Target, acyl carrier protein from Streptococcus pneumoniae serotype 4: MAVFEKVQEIIVEELGKDASEVTLESTFDDLDADSLDLFQVISEIEDAFDIQIEAENDLKTVGDLVAYVEEQAK

Starting nanobody: QVQLQESGGGLVQAGGSLRLSCTTSGFTSNRYVLSWFRQAPGEEREFVGEIIVLFGVTRYADSVKGRFTISRDNAKNTFYLQMNSLKTEDTAVYYCARASQPVYDRSDLSLYDPWGQGTQVTVSS

This is the structural model for those sequences.
Amino acid sequence: MAVFEKVQEIIVEELGKDASEVTLESTFDDLDADSLDLFQVISEIEDAFDIQIEAENDLKTVGDLVAYVEEQAK
Amino acid sequence: QVQLQESGGGLVQAGGSLRLSCTTSGFTSNRYVLSWFRQAPGEEREFVGEIIVLFGVTRYADSVKGRFTISRDNAKNTFYLQMNSLKTEDTAVYYCARASQPVYDRSDLSLYDPWGQGTQVTVSS
């Protein structure tokens, strides 16, 4: 839960969305982000959790990203 | 080494459909943008569309929005450009290209490496 809340906060701040628009089921395509926005979100998450994001599988939803971050931060 | 190769071009009548392929090799991560460009004779290469691969996010030029769709095969080594409702002005050589950094200016072709060799699409009236 703490991981989702921090990821949501970063997405809200970087994409200018309402928190209600950012759920575990949200896709990044629906959030209307471009590559500059999304790579900045990646960078902020890497800094917040002291990890490096280099996934081989797609992270299509916020939930996918949260699960990935939870696994990498262990 | 990272390589891209386009295929699937050809002659098609206006209103028709065509699917192009971009075969990838040497890629080890999804952290990149895969883009389609096109170039008509005497013109500069023009952005067509992109997929932000890690997130599956697609974006398209206004001139093709609603007609073209980018997708990826299940084996994750081929990207597709599905082109529907083709017009004569879609006639061009189509290229796929990779950017491993954020694309802040799609007209800056130096952001992309590598490029495919191109495949010709000809739309007749």
């Amino acid at each position: 839960m703490a991981v989702f809340e921090k990821v949501q906060e970063i997405i809200v701040e970087e994409l200018g969305k309402d928190a209600s628009e950012v759920t575990l089921e949200s896709t990044f395509d629906d959030l209307d982000a471009d590559s500059l926005d999304l790579f900045q979100v990646i960078s902020e998450i890497e800094d917040a959790f002291d990890i490096q994001i280099e996934a081989e599988n797609d992270l299509k939803t916020v939930g996918d990203l949260v699960a990935y971050v939870e696994e990498q931060a262990k | 080494q990272v390589q891209l190769q386009e295929s699937g071009g050809g002659l098609v009548q206006a209103g028709g459909s065509l699917r192009l392929s971009c075969t990838t090799s040497g890629f080890t991560s999804n952290r990149y943008v895969l883009s389609w460009f096109r170039q008509a004779p005497g013109e500069e290469r023009e952005f067509v569309g992109e997929i932000i691969v890690l997130f599956g996010v697609t974006r398209y030029a206004d001139s093709v929005k609603g007609r073209f769709t980018i997708s990826r095969d299940n084996a994750k080594n081929t990207f597709y450009l599905q082109m529907n409702s083709l017009k004569t002005e879609d006639t061009a050589v189509y290229y796929c290209a990779r950017a491993s950094q954020p694309v802040y200016d799609r007209s800056d072709l130096s952001l992309y490496d590598p490029w495919g060799q191109g495949t010709q699409v000809t739309v007749s009236s």

The target site has a hydrophobic patch (F28, L36, L38, F39, I42, I53, L59) alongside S35 and several acidic residues, including D29, E46 and D58. Numbering is sequential along each chain, with no antibody scheme. All structures and shifts in binding here come from computation, not measurement. Each round changes the incumbent, the best nanobody so far.

## Round 1

What does P102G do in CDR3?

Result: Predicted binding is stronger, making this the incumbent. Proline rests against target L36 and F39, whereas glycine only grazes them. Binder I52 gains target F39, while binder V57 loses target L38. Glycine's flexibility may help the loop settle.

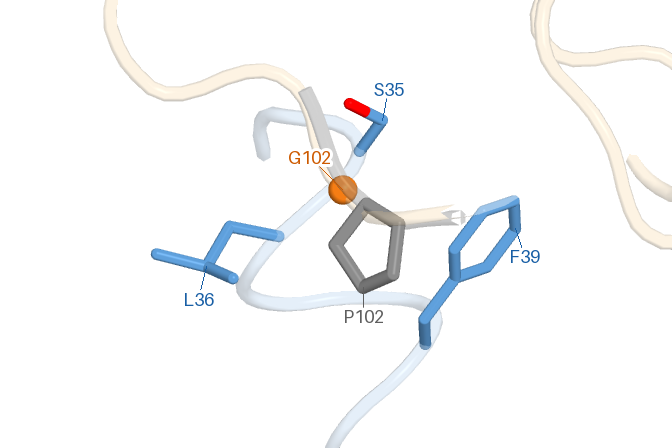
P102G, with the old side chain gray, the new residue orange and target S35, L36 and F39 blue. Here and below, any dashes link polar atoms that lie close in one sampled model; the text counts only contacts that most of the models share.

## Round 2

How does R31K+V33I+Y104P fare across CDR1 and CDR3?

Result: It scores above the incumbent and replaces it. K31 keeps the salt bridge to target E46 and adds packing against I42. The larger I33 reaches target S35 as well as F39, which binder I52 loses. Position 104 still only brushes target L36. No single change can be credited here.

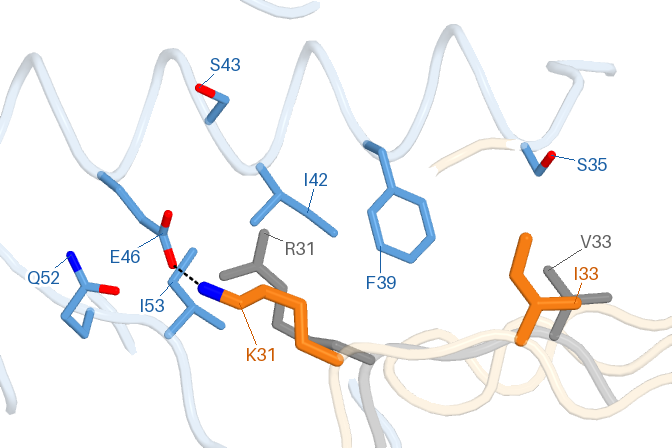
R31K+V33I beside target S35, F39, I42 and E46.

## Round 3

What follows from Y32H in CDR1?

Result: Predicted binding is much weaker. Either ring only skims target F39. Binder V103 trades its backbone hydrogen bond to target S35 for packing against S35 and L36, but the contacts at position 32 do not explain the drop.

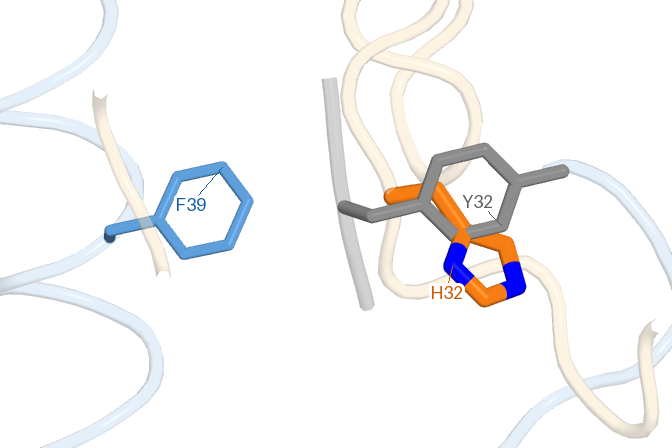
Y32H near target F39.

## Round 4

How does G56R in CDR2 compare?

Result: It scores about level, and the incumbent stays. Arginine forms a salt bridge with target D58 but also lies against the target's positive K60, so attraction and repulsion may cancel.

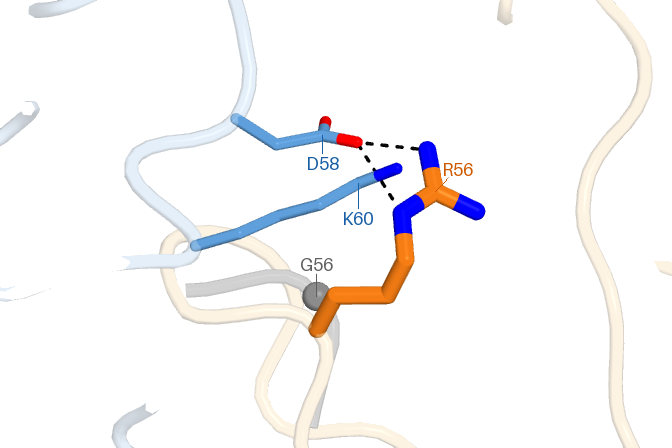
G56R with target D58 and K60.

## Round 5

What does T58R+G102Y+V103Q do in CDR2 and CDR3?

Result: The set is computed to be strongly unfavorable. Y102 finds no stable target contact, and Q103 loses the backbone hydrogen bond to target S35. Binder position 58 still hardly reaches target D29. Added bulk may displace CDR3, though the changes are not separated.

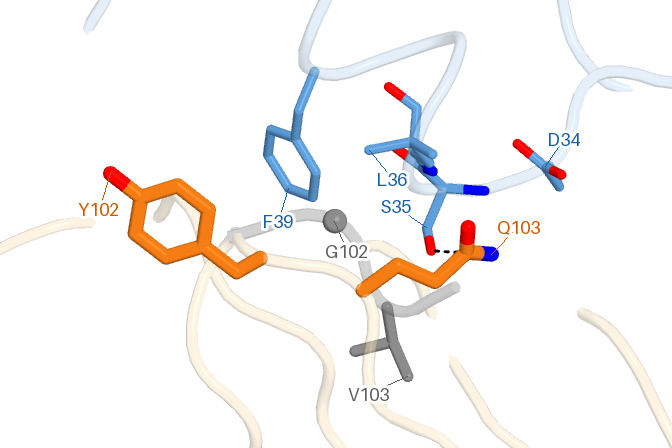
G102Y+V103Q near target S35, L36 and F39.

## Round 6

What happens with N30R+K31R+G102P, which restores two starting residues?

Result: It scores far below the incumbent. R30 adds a salt bridge to target D58, and P102 again meets target L36 and F39. However, R31 loses target I42, and binder L54 loses target I53. The new contacts apparently cannot offset the combined cost.

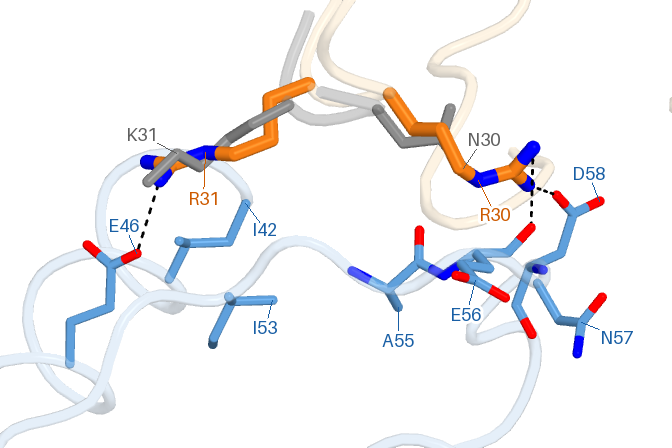
N30R+K31R beside target I42, E46, E56 and D58.

## Round 7

How does Y32L+L54I+F55Y fare across CDR1 and CDR2?

Result: It is predicted to weaken binding. I54 keeps its backbone hydrogen bond to target L59 but stops packing against I42 and L59. Y55 gains a hydrogen bond to the backbone of target L38 and loses L59. Binder position 32 stays peripheral. Poorer hydrophobic fit is a plausible cause.

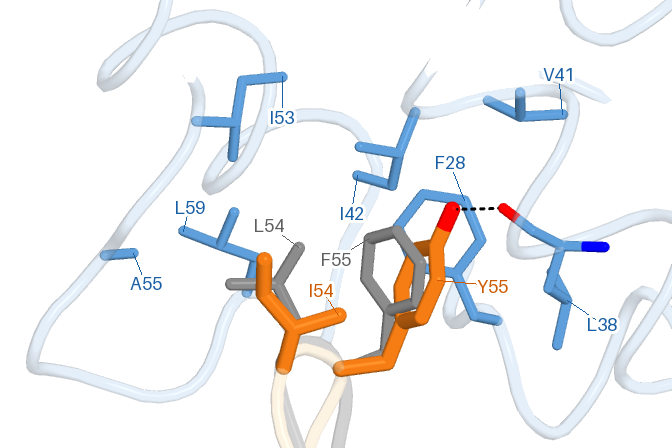
L54I+F55Y among target F28, L38, I42 and L59.

## Round 8

What comes of K31R+I52T+G102P, one change in each CDR?

Result: Predicted binding is much weaker. R31 loses target I42, and the smaller T52 keeps target L38 but loses S35. P102 adds packing, yet binder V103 loses its hydrogen bond to target S35. Any of the three changes could contribute.

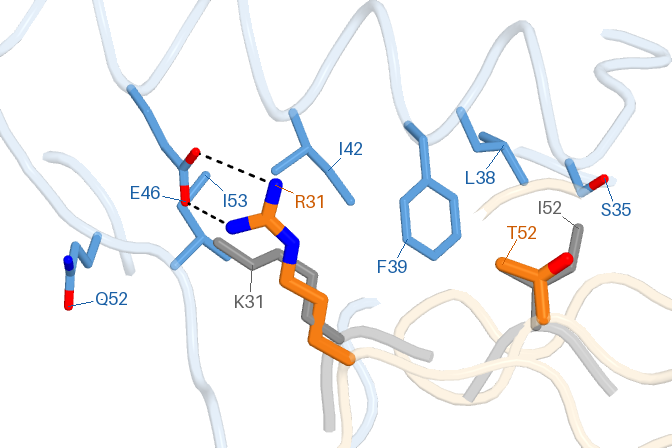
K31R+I52T with target S35, L38, I42 and E46.

## Round 9

How does K31L+L54E+Q101F compare?

Result: The combination scores far below the incumbent. L31 cannot form the salt bridge to target E46, and E54 gives up leucine's packing against target I42, I53 and L59. F101 gains target L38, F39 and I42, but that probably cannot repay those losses and a more negative charge near an acidic surface.

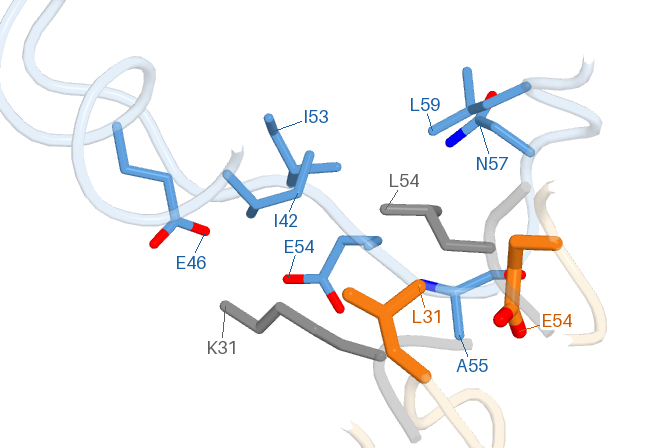
K31L+L54E near target I42, E46, A55 and L59.

## Round 10

What does F55N do in CDR2?

Result: It is computed to be highly unfavorable. Phenylalanine nestles among target F28, L38, I42 and L59, a space that small, polar asparagine probably cannot fill. The variant cannot be placed reliably on the target, so its contacts are unknown.

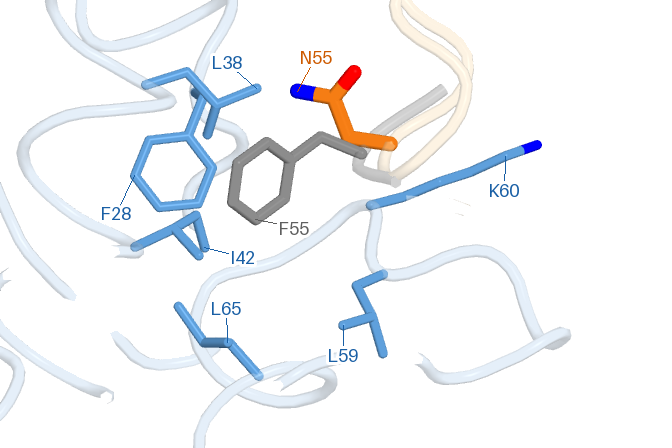
F55N with target F28, L38, I42 and L59.

## Round 11

What follows from N30G in CDR1?

Result: Predicted binding is essentially unchanged, and the incumbent stays. Asparagine lies against target A55 and E56 and hydrogen-bonds to their backbones. Glycine makes only a backbone hydrogen bond with A55, suggesting that the amide side chain adds little overall.

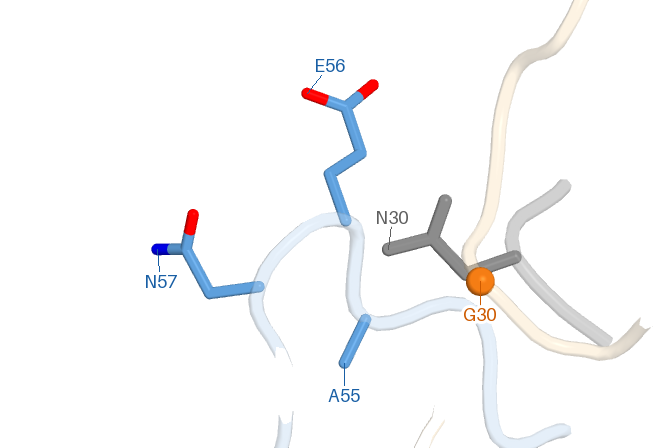
N30G beside target A55, E56 and N57.

## Round 12

How does K31R fare alone?

Result: The reversal is predicted to weaken binding. Both residues form a salt bridge with target E46, but only lysine also leans on I42. With charge preserved, side-chain shape seems to make the difference.

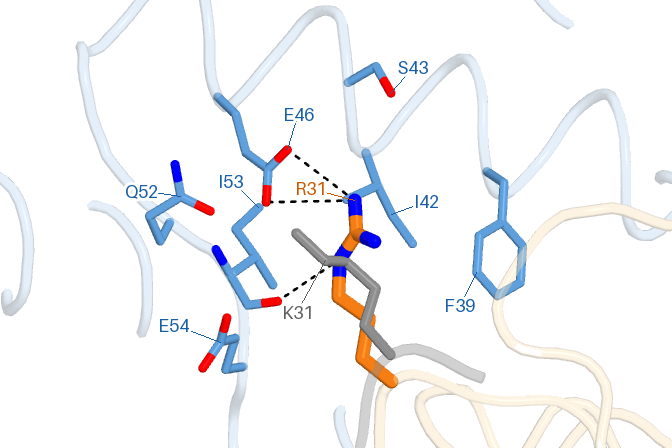
K31R near target I42 and E46.

## Round 13

What happens with I52N in CDR2?

Result: Predicted binding is far weaker. Asparagine keeps target L38 but loses S35. Binder V103 also loses its hydrogen bond to S35, and binder R59 its salt bridge to target D29. The S35 losses echo the I52T variant, suggesting that isoleucine supports neighboring contacts.

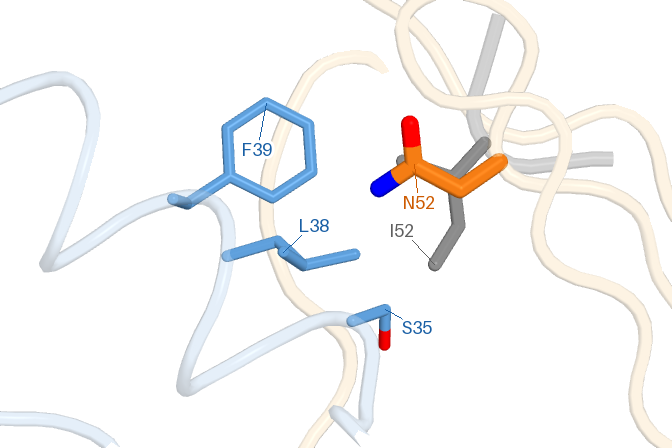
I52N with target S35, L38 and F39.

## Round 14

What does F55L+R59V+S100L do across CDR2 and CDR3?

Result: It scores below the incumbent. L55 keeps target F28, L38 and I42 but loses L59. V59 forfeits arginine's salt bridge to target D29 and hydrogen bond to the A33 backbone, while position 100 remains marginal. A new backbone hydrogen bond from binder T58 to D29 apparently does not compensate.

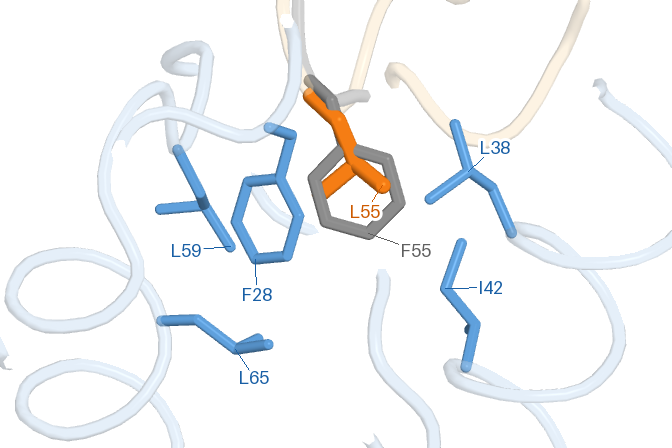
F55L among target F28, L38, I42 and L59.

## Round 15

How does V103Q compare on its own?

Result: The change is computed to be unfavorable. The backbone hydrogen bond to target S35 survives, and binder K31 gains one to the backbone of target I53, so the contacts leave this outcome unexplained.

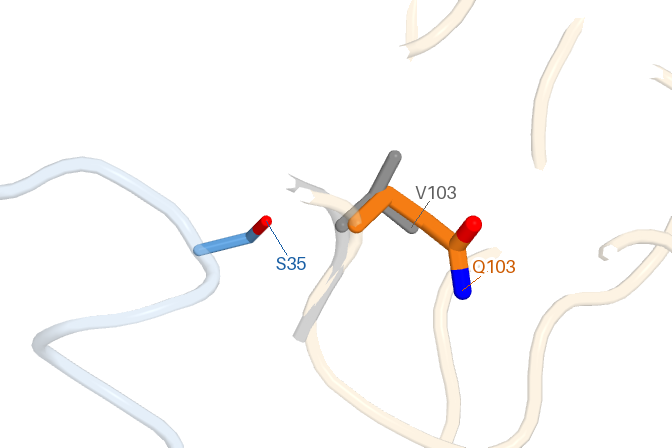
V103Q beside target S35.

## Round 16

What comes of N30L in CDR1?

Result: It is predicted to strengthen binding and becomes the incumbent. Leucine gives up hydrogen bonds to the backbones of target A55 and E56 and rests against E56 and N57, while binder F55 loses target L59. Nonpolar packing may be worth more here than asparagine's bonds, consistent with the neutral N30G.

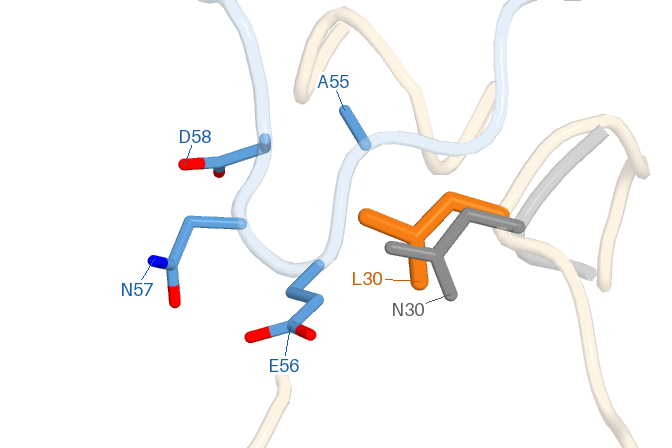
N30L near target A55, E56 and N57.

## What the predictions favor

The best design carries N30L+R31K+V33I+P102G+Y104P. Its predicted binding is much stronger than the starting nanobody's, and its interface is modelled with confidence.

Final nanobody: QVQLQESGGGLVQAGGSLRLSCTTSGFTSLKYILSWFRQAPGEEREFVGEIIVLFGVTRYADSVKGRFTISRDNAKNTFYLQMNSLKTEDTAVYYCARASQGVPDRSDLSLYDPWGQGTQVTVSS

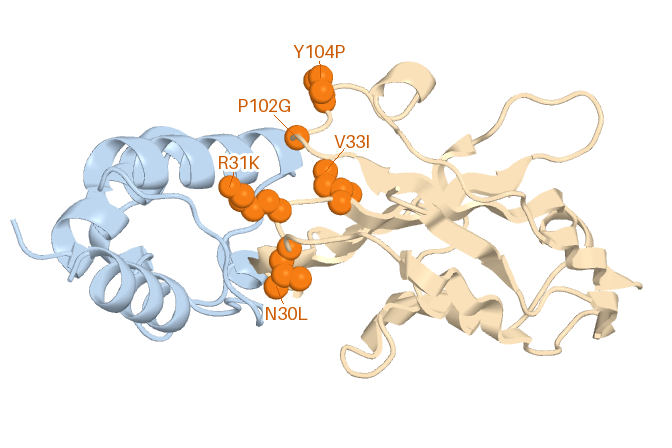
The final complex, with the target pale blue, the binder pale orange and side chains that differ from the start as orange spheres.

The predictions favor a hydrophobic CDR2: binder I52 against target S35 and L38, L54 against target I42, I53 and L59, and aromatic F55 against target F28, L38 and I42. Positive side chains flank this core, with binder K31 pairing with target E46 and binder R59 with target D29. Backbone hydrogen bonds join binder L54 to target L59 and binder V103 to target S35.

Elsewhere on the binder, they favor leucine at 30 and glycine at 102, while I33 and P104 are supported only as part of a combination. They disfavor small, polar asparagine at 52 or 55, arginine in place of K31, histidine at 32 and glutamine at 103. Variants that add salt bridges to target D58 bring no predicted gain, so fit appears to matter more than extra charge.